The starting design is a 75-residue helical minibinder that rests its second and third helices against a mostly helical patch of its target, a Deinococcus peraridilitoris response regulator containing a CheY-like receiver domain and a GGDEF domain.

Target sequence, which may cover only part of the protein: MVSMAACRFSRIRYATPPEQFLTQRVILLVDDSSAVEHLLRAALKKCGAPIDLHVKRTAEEAVRHAVDAPAPDLILLDISLPDGNGLVVLRCLRLHPPYQDIPILMFSSSHADADMQRARAQGATAYLIKPVGLAGYSSLIGQLAERWLCVQCAGLGTPEQ

Starting binder: MSLREIRRAFRDFFRAVRRVLSSSGKDRKARKEEAERQASRLFRAMQRAEDLDPKEEKVFDALVKRAFRLYKKIR

Predicted starting complex, target first:
Amino acid sequence: MVSMAACRFSRIRYATPPEQFLTQRVILLVDDSSAVEHLLRAALKKCGAPIDLHVKRTAEEAVRHAVDAPAPDLILLDISLPDGNGLVVLRCLRLHPPYQDIPILMFSSSHADADMQRARAQGATAYLIKPVGLAGYSSLIGQLAERWLCVQCAGLGTPEQ
Amino acid sequence: MSLREIRRAFRDFFRAVRRVLSSSGKDRKARKEEAERQASRLFRAMQRAEDLDPKEEKVFDALVKRAFRLYKKIR
């Protein structure tokens, strides 16, 4: 299990209530599927945590993004992309210093095989099977938020703690 | 696609980037467009690479690291 102490997104508890202070987290989805994007956006809306979703639909766009834009807080990376294999993207990103410590989770609709072993050897943080339906995506988003982004889906409307 | 062909794609990209870096003024936009075309060709070549043996993988990784460094200089 991971320690919350390793996360840089610590909360300050003695200040005034943080109503207007939202720490935006960014998930980058690299996936060509409109259905996957839509399910993730719906799950994020239900979650209510301050998480933005950025989307790239091709391997080339993802690699170019790494040069052109700030690094995201987490990457969901499909193995099957229209212009190639996401494992090549994974390899490229891990050779790029700003991405060495970014959580990169492979996000596949197919069962695991030798690709899982290669993904792990090349530095993937985890290998996830795409869930089914909004309930599965909502559960996934809750896990990602807590485990990798140090925020909670509150039920959100108002997760006063 | 063989490592030799992939190495050629890297060299073409590196040359295009160097042409951007040596430009001043009016040619820079066109040279950047060419470097972007070469970046796309390089990425497609990388996707068609055969399984590389460990020695070839080390060469490939070094070329990728260099490509990131050079591409960053022209963005």

Every structure and binding effect described here is a computational prediction, not a measurement.

On binder helix 2, E36 forms a salt bridge with target R64, and S40 hydrogen-bonds to target E60. F43 lies against target A59, E60 and V63, while Q47 reaches target G84, V88 and the backbone of N85.

On helix 3, E57, F60 and D61 gather around target R91, with D61 making a salt bridge. V64, K65 and F68 together cover a largely nonpolar stretch made of target V63, V67, C92, L95 and H96. Y71 hydrogen-bonds to target R64, and the terminal R75 pairs with target D68.

All substitutions are in the binder. Each trial is built on and compared with the reference, meaning the best design so far.

Trial 1: with A39P+F60Y+F68L, predicted binding comes out weaker than for the reference. Of the target residues F68 touches (V63, V67, C92 and H96), leucine keeps only H96. Y60 still meets target R91. P39 presses on target R64, but E36 loses its salt bridge there, possibly because proline disturbs helix 2.

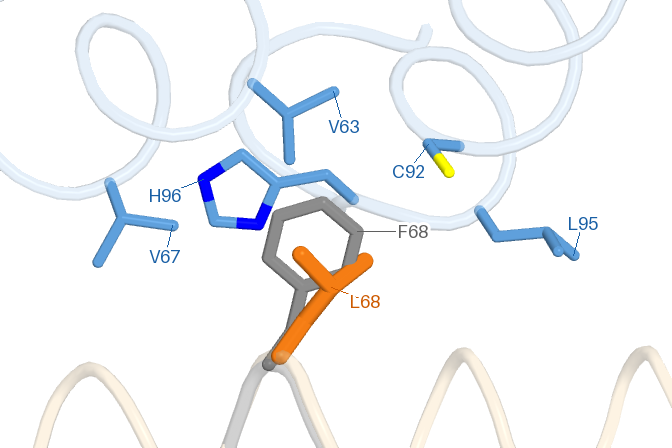
F68L beside target V63, V67, C92 and H96, with the old side chain gray, the new one orange and target residues blue. The close-ups each come from a single predicted structure, whose polar contacts are dashed; only those that persist from model to model count as bonds in the text.

Trial 2: put simply, S40Q+F43Y+V64P is predicted to make the binder stick far less tightly. No reliable bound arrangement emerges, so there are no new contacts to read. Proline is a natural suspect, since it removes a backbone hydrogen bond within helix 3 where valine sits against target C92 and L95.

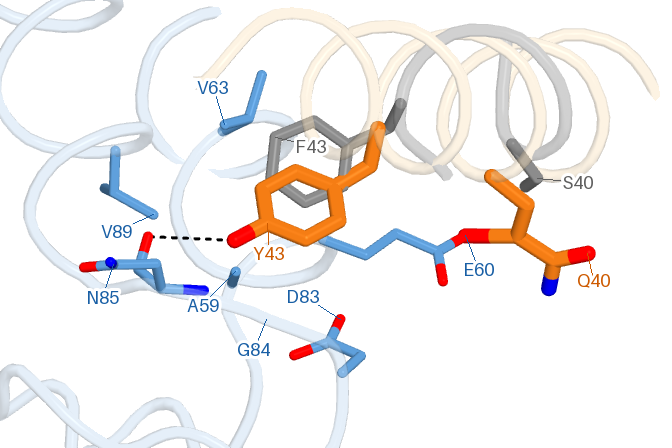
F43Y and S40Q near target A59, E60, V63 and D83.

Trial 3: V17A+Q47M+E57N leaves predicted affinity about as it is, and the reference stays. M47 trades the hydrogen bond to target N85 for nonpolar contact with target A59 and V63. N57 hydrogen-bonds to target R91, while position 17 makes no lasting contact either way. Gains and losses may simply cancel.

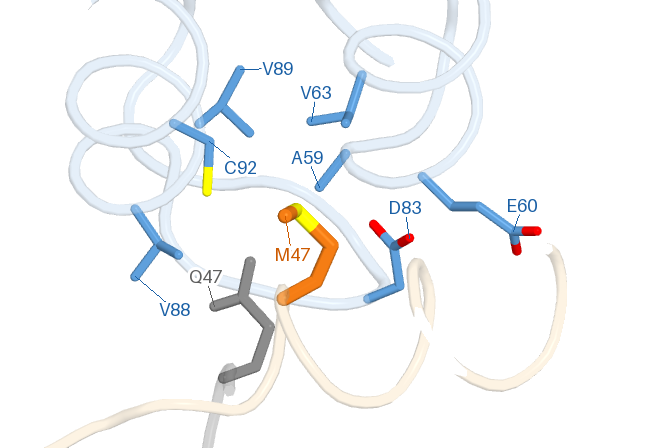
Q47M among target A59, V63 and V88.

Trial 4: with A39S+S40A+D61L, computed binding comes out far weaker, and the binder cannot be placed with confidence. Alanine cannot make serine's hydrogen bond to target E60, nor leucine aspartate's salt bridge to target R91. Removing a polar anchor from each helix plausibly explains the drop.

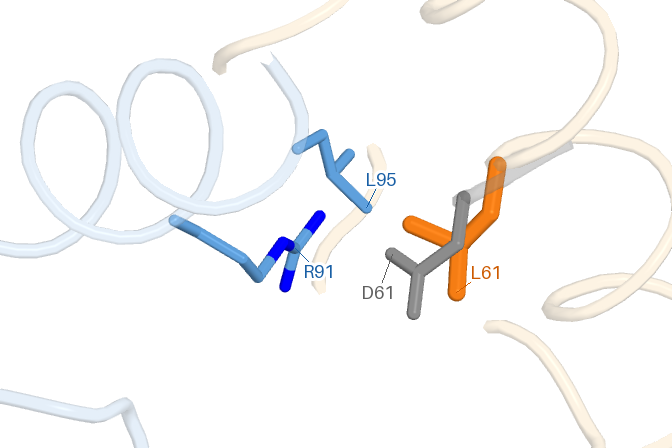
D61L next to target R91 and L95.

Trial 5: S40E+F60M+F68E makes the modelled binder hold on far less tightly. Again there is no dependable complex, but the chemistry suggests two problems. E40 brings a negative charge toward target E60, and E68 puts another where phenylalanine covers the nonpolar target V63, V67 and C92.

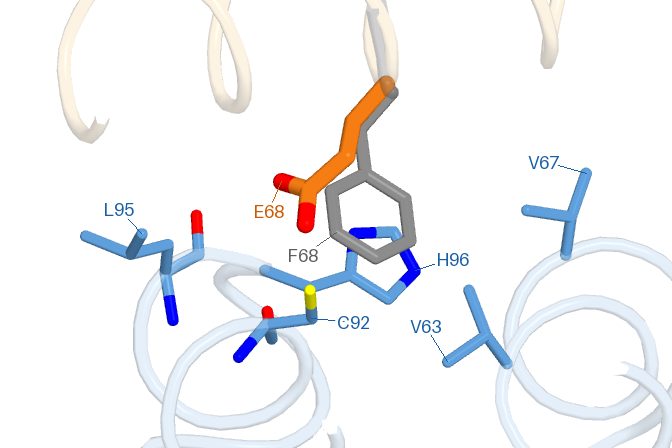
F68E, laid onto the reference pose, near target V63, V67, C92 and H96.

Trial 6: A39W+F43I+Y71L sharply weakens predicted affinity. W39 takes over contact with target E60 and V63, while I43 only grazes target A59 and D83. L71 keeps target V67 but cannot hydrogen-bond to target R64. The added bulk at 39 apparently fails to make up for what changes at 43 and 71.

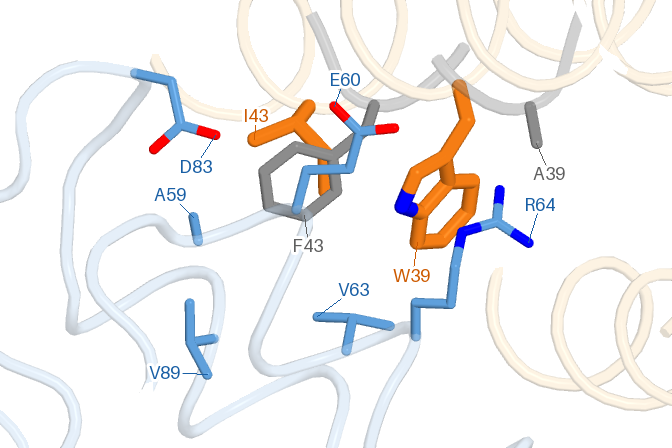
F43I and A39W with target A59, E60, V63 and R64.

Trial 7: with E36D+A39F+Q47H, predicted binding comes out stronger, and this design becomes the reference. Where alanine hardly reaches target R64, F39 lies against both it and target V63. D36 keeps the salt bridge to target R64 and adds a backbone hydrogen bond. H47 preserves glutamine's contacts and fits more closely against target N85, and M46 now meets target C92. Filling space while keeping the polar links probably helps, though no single substitution can take the credit.

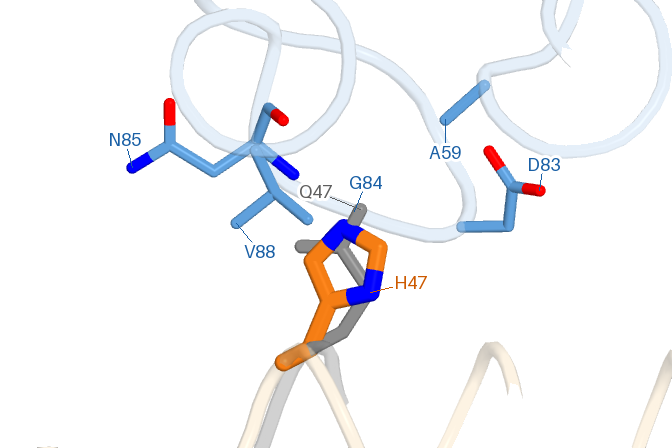
Q47H beside target G84, N85 and V88.

Trial 8: put simply, S40H+M46A+R75M is expected to leave the binder sticking much as before, so it is not kept. Gone are the S40 hydrogen bonds to target E60 and R64, the M46 contact with target C92 and the R75 salt bridge to target D68. The binder shifts, bringing F39 onto target V67 and F43 onto target C92, which may compensate.

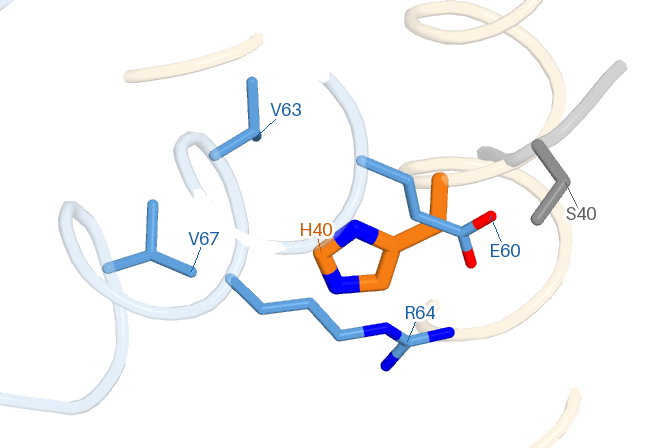
S40H near target E60, V63 and R64.

Trial 9: A49G+F60L+R75Q weakens predicted affinity. L60 only brushes target R91, which the phenylalanine ring lies against, and the reference's salt bridge from E57 to that arginine disappears. Q75 touches target V67 and D68 without a charge pair. Since trial 8 tolerates losing R75, the likelier causes are looser packing around target R91 or extra loop flexibility from G49, which has no stable target contact.

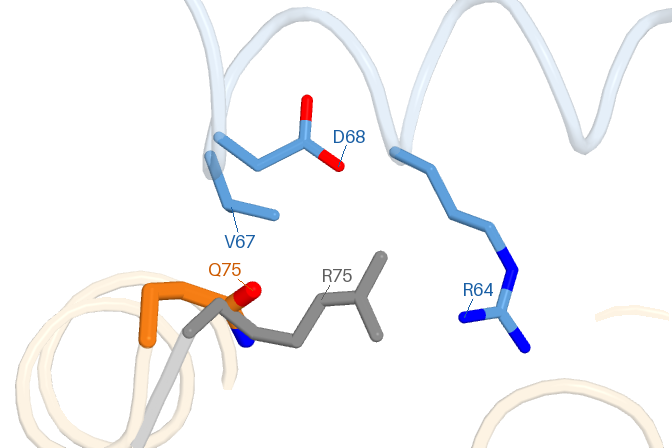
R75Q with target R64, V67 and D68.

Trial 10: with F39V+M46F+V64L, modelled binding comes out far weaker. V39 no longer reaches target V63, and position 46 moves from target C92 to V88. Meanwhile H47 loses target V88 and N85, hydrogen bond included, so the new ring may be crowding it out. L64 keeps the same partners as valine.

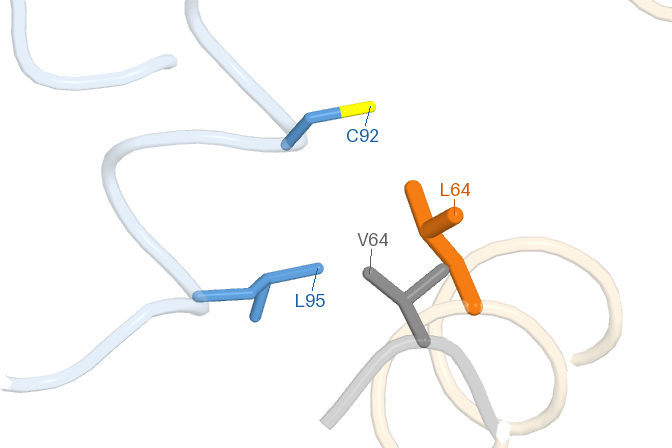
V64L against target C92 and L95.

Trial 11: F39I+F43Y+E57I is predicted to loosen the binder's grip greatly. Both 39 and 43 lose target V63, with the tyrosine reaching target D83 instead. I57 gives up the salt bridge to target R91, and H47 loses its hydrogen bond to target N85. The cost is probably spread over several sites.

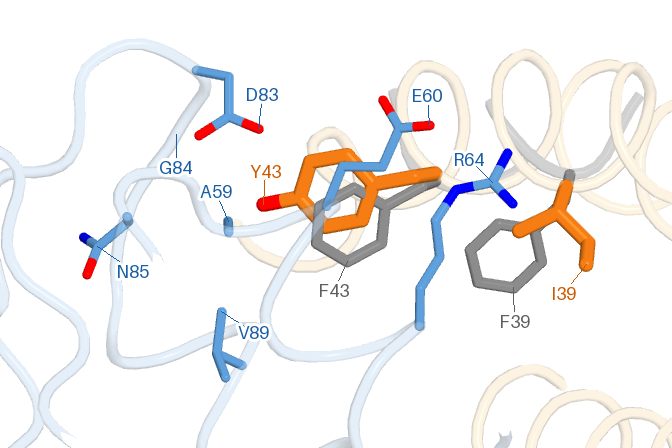
F43Y and F39I near target A59, E60, R64 and D83.

Trial 12: D36F+V64I+K65A greatly weakens computed affinity. F36 scarcely contacts target R64, whereas aspartate holds it by charge and a hydrogen bond, and Y71 also loses its hydrogen bond there. A65 falls short of target L95, although I64 still touches target C92 and L95. Stripping polar partners from the arginine is a likely contributor.

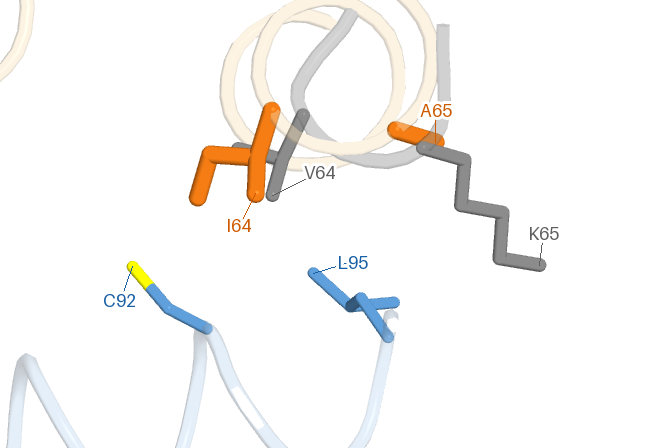
V64I and K65A beside target C92 and L95.

Trial 13: with F39L+F43E+H47Q, predicted binding comes out far weaker than for the reference. E43 places a negative charge near target D83, and neither it nor L39 covers target V63. Q47 restores the starting residue and keeps the hydrogen bond to target N85, so repulsion and lost nonpolar contact are the more convincing explanations.

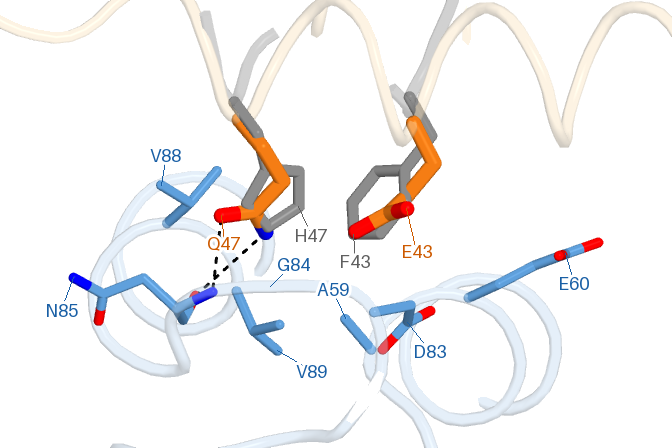
H47Q and F43E with target A59, E60, D83 and N85.

Trial 14: F43I+F68Y+Y71I leaves the modelled binder sticking about as tightly, and the reference is unchanged. I43 retains target E60 and V63. I71 loses the hydrogen bond to target R64, but Y68 gains one to the backbone of target C92, perhaps offsetting it. Unlike in trial 6, isoleucine at 43 stays well packed, suggesting that its fit depends on its neighbours.

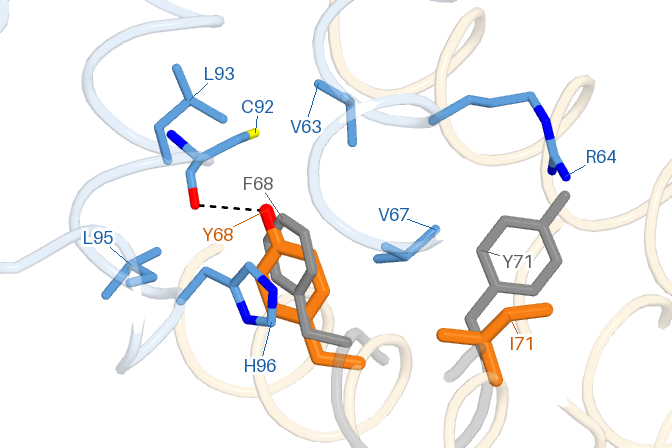
F68Y and Y71I near target R64, V67, C92 and H96.

Trial 15: D36E+S40N+E57V weakens predicted affinity by a wide margin. E36 still pairs with target R64, but its longer side chain approaches the like-charged target D68. N40 keeps serine's hydrogen bonds, yet target R64 loses its contact with F39 and its hydrogen bond with Y71. V57 hardly reaches target R91. Disturbing both arginine sites together may be what hurts.

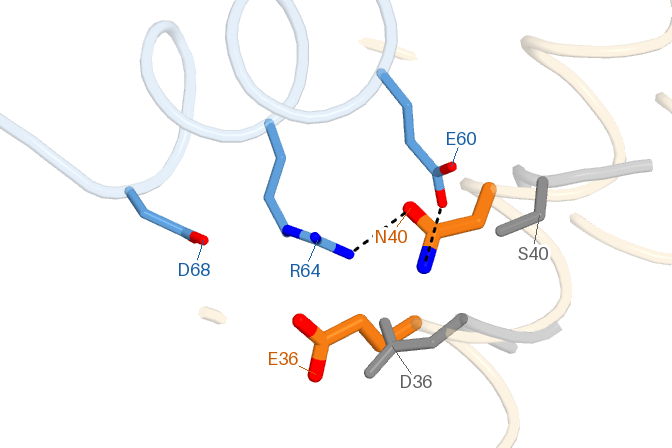
S40N and D36E beside target E60, R64 and D68.

Trial 16: with D36E+D61A+K65G, computed binding comes out far weaker. Here E36 reproduces aspartate's interactions with target R64, which points toward the other two substitutions. A61 loses the salt bridge to target R91, and G65 loses target L95 and may also destabilize helix 3.

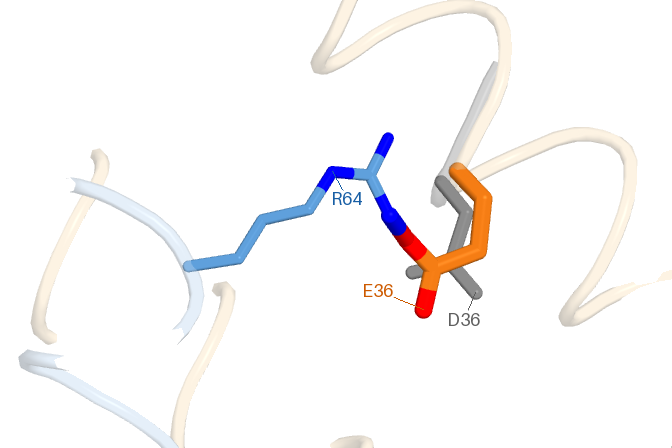
D36E next to target R64.

Trial 17: put simply, F39K+F60Y+Y71R is predicted to make the binder stick far less tightly. There is no trustworthy complex to inspect. In the reference, F39 and Y71 both touch target R64, so positive charges at these positions would probably repel it, besides covering target V63 and V67 less well.

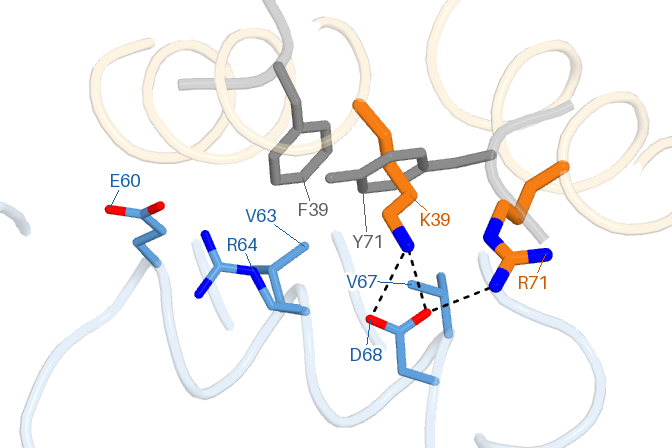
F39K and Y71R near target V63, R64 and V67.

Trial 18: E57N+K65R+F68L improves predicted affinity, and the design becomes the reference. N57 replaces the salt bridge to target R91 with a hydrogen bond, R65 rests on target L95 as lysine does, and L68 keeps target C92 and H96 while losing target V63 and V67. These contacts do not explain the gain. E57N and F68L also appear in unimproved designs (trials 3 and 1), so accompanying substitutions seem to matter.

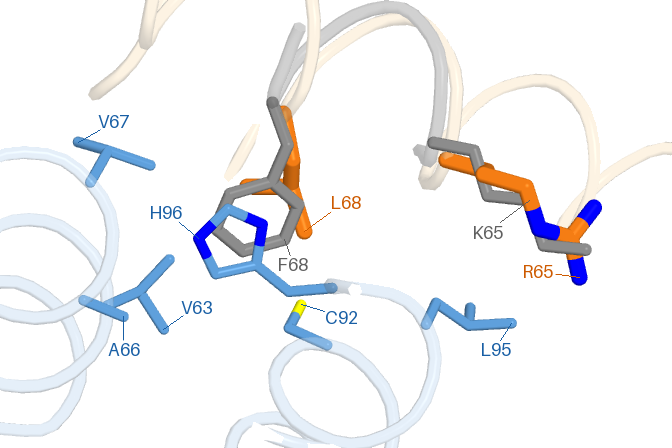
F68L and K65R with target V67, C92, L95 and H96.

The best design overall carries E36D+A39F+Q47H+E57N+K65R+F68L. It has a confidently modelled interface and is predicted to bind more strongly than the start.

Its sequence: MSLREIRRAFRDFFRAVRRVLSSSGKDRKARKEEADRQFSRLFRAMHRAEDLDPKENKVFDALVRRALRLYKKIR

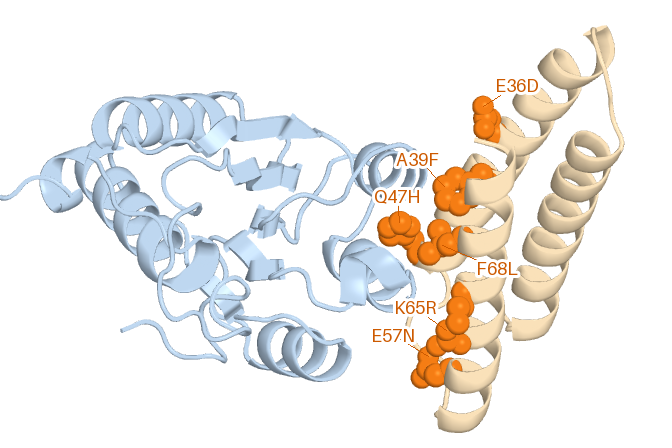
The whole final complex, with the target pale blue, the binder pale orange and side chains that differ from the start as orange spheres.

Because the substitutions always come in groups, the lessons for single positions are inferences. The predictions favor a binder that gives target R64 and R91 polar partners and covers the nonpolar surface between them. Around target R64, that means an acid at 36, phenylalanine at 39 reaching across to target V63, and support from S40 and Y71. Around target R91, it means aspartate at 61, phenylalanine at 60, and asparagine or glutamate at 57.

Between those sites, the predictions favor a hydrophobic residue at 43 that reaches target V63, valine at 64, a long side chain at 65 against target L95, and leucine or an aromatic residue at 68. At the edge, histidine at 47 suits the target loop at G84 and N85. M46 and R75 look more dispensable.

The predictions disfavor proline or glycine within the contact helices, nonpolar replacements at 36, 57 or 61, and aliphatic residues in place of F39. They also argue against acids at 40, 43 or 68, which face acidic or nonpolar target surface, and against positive charges at 39 and 71, next to target R64.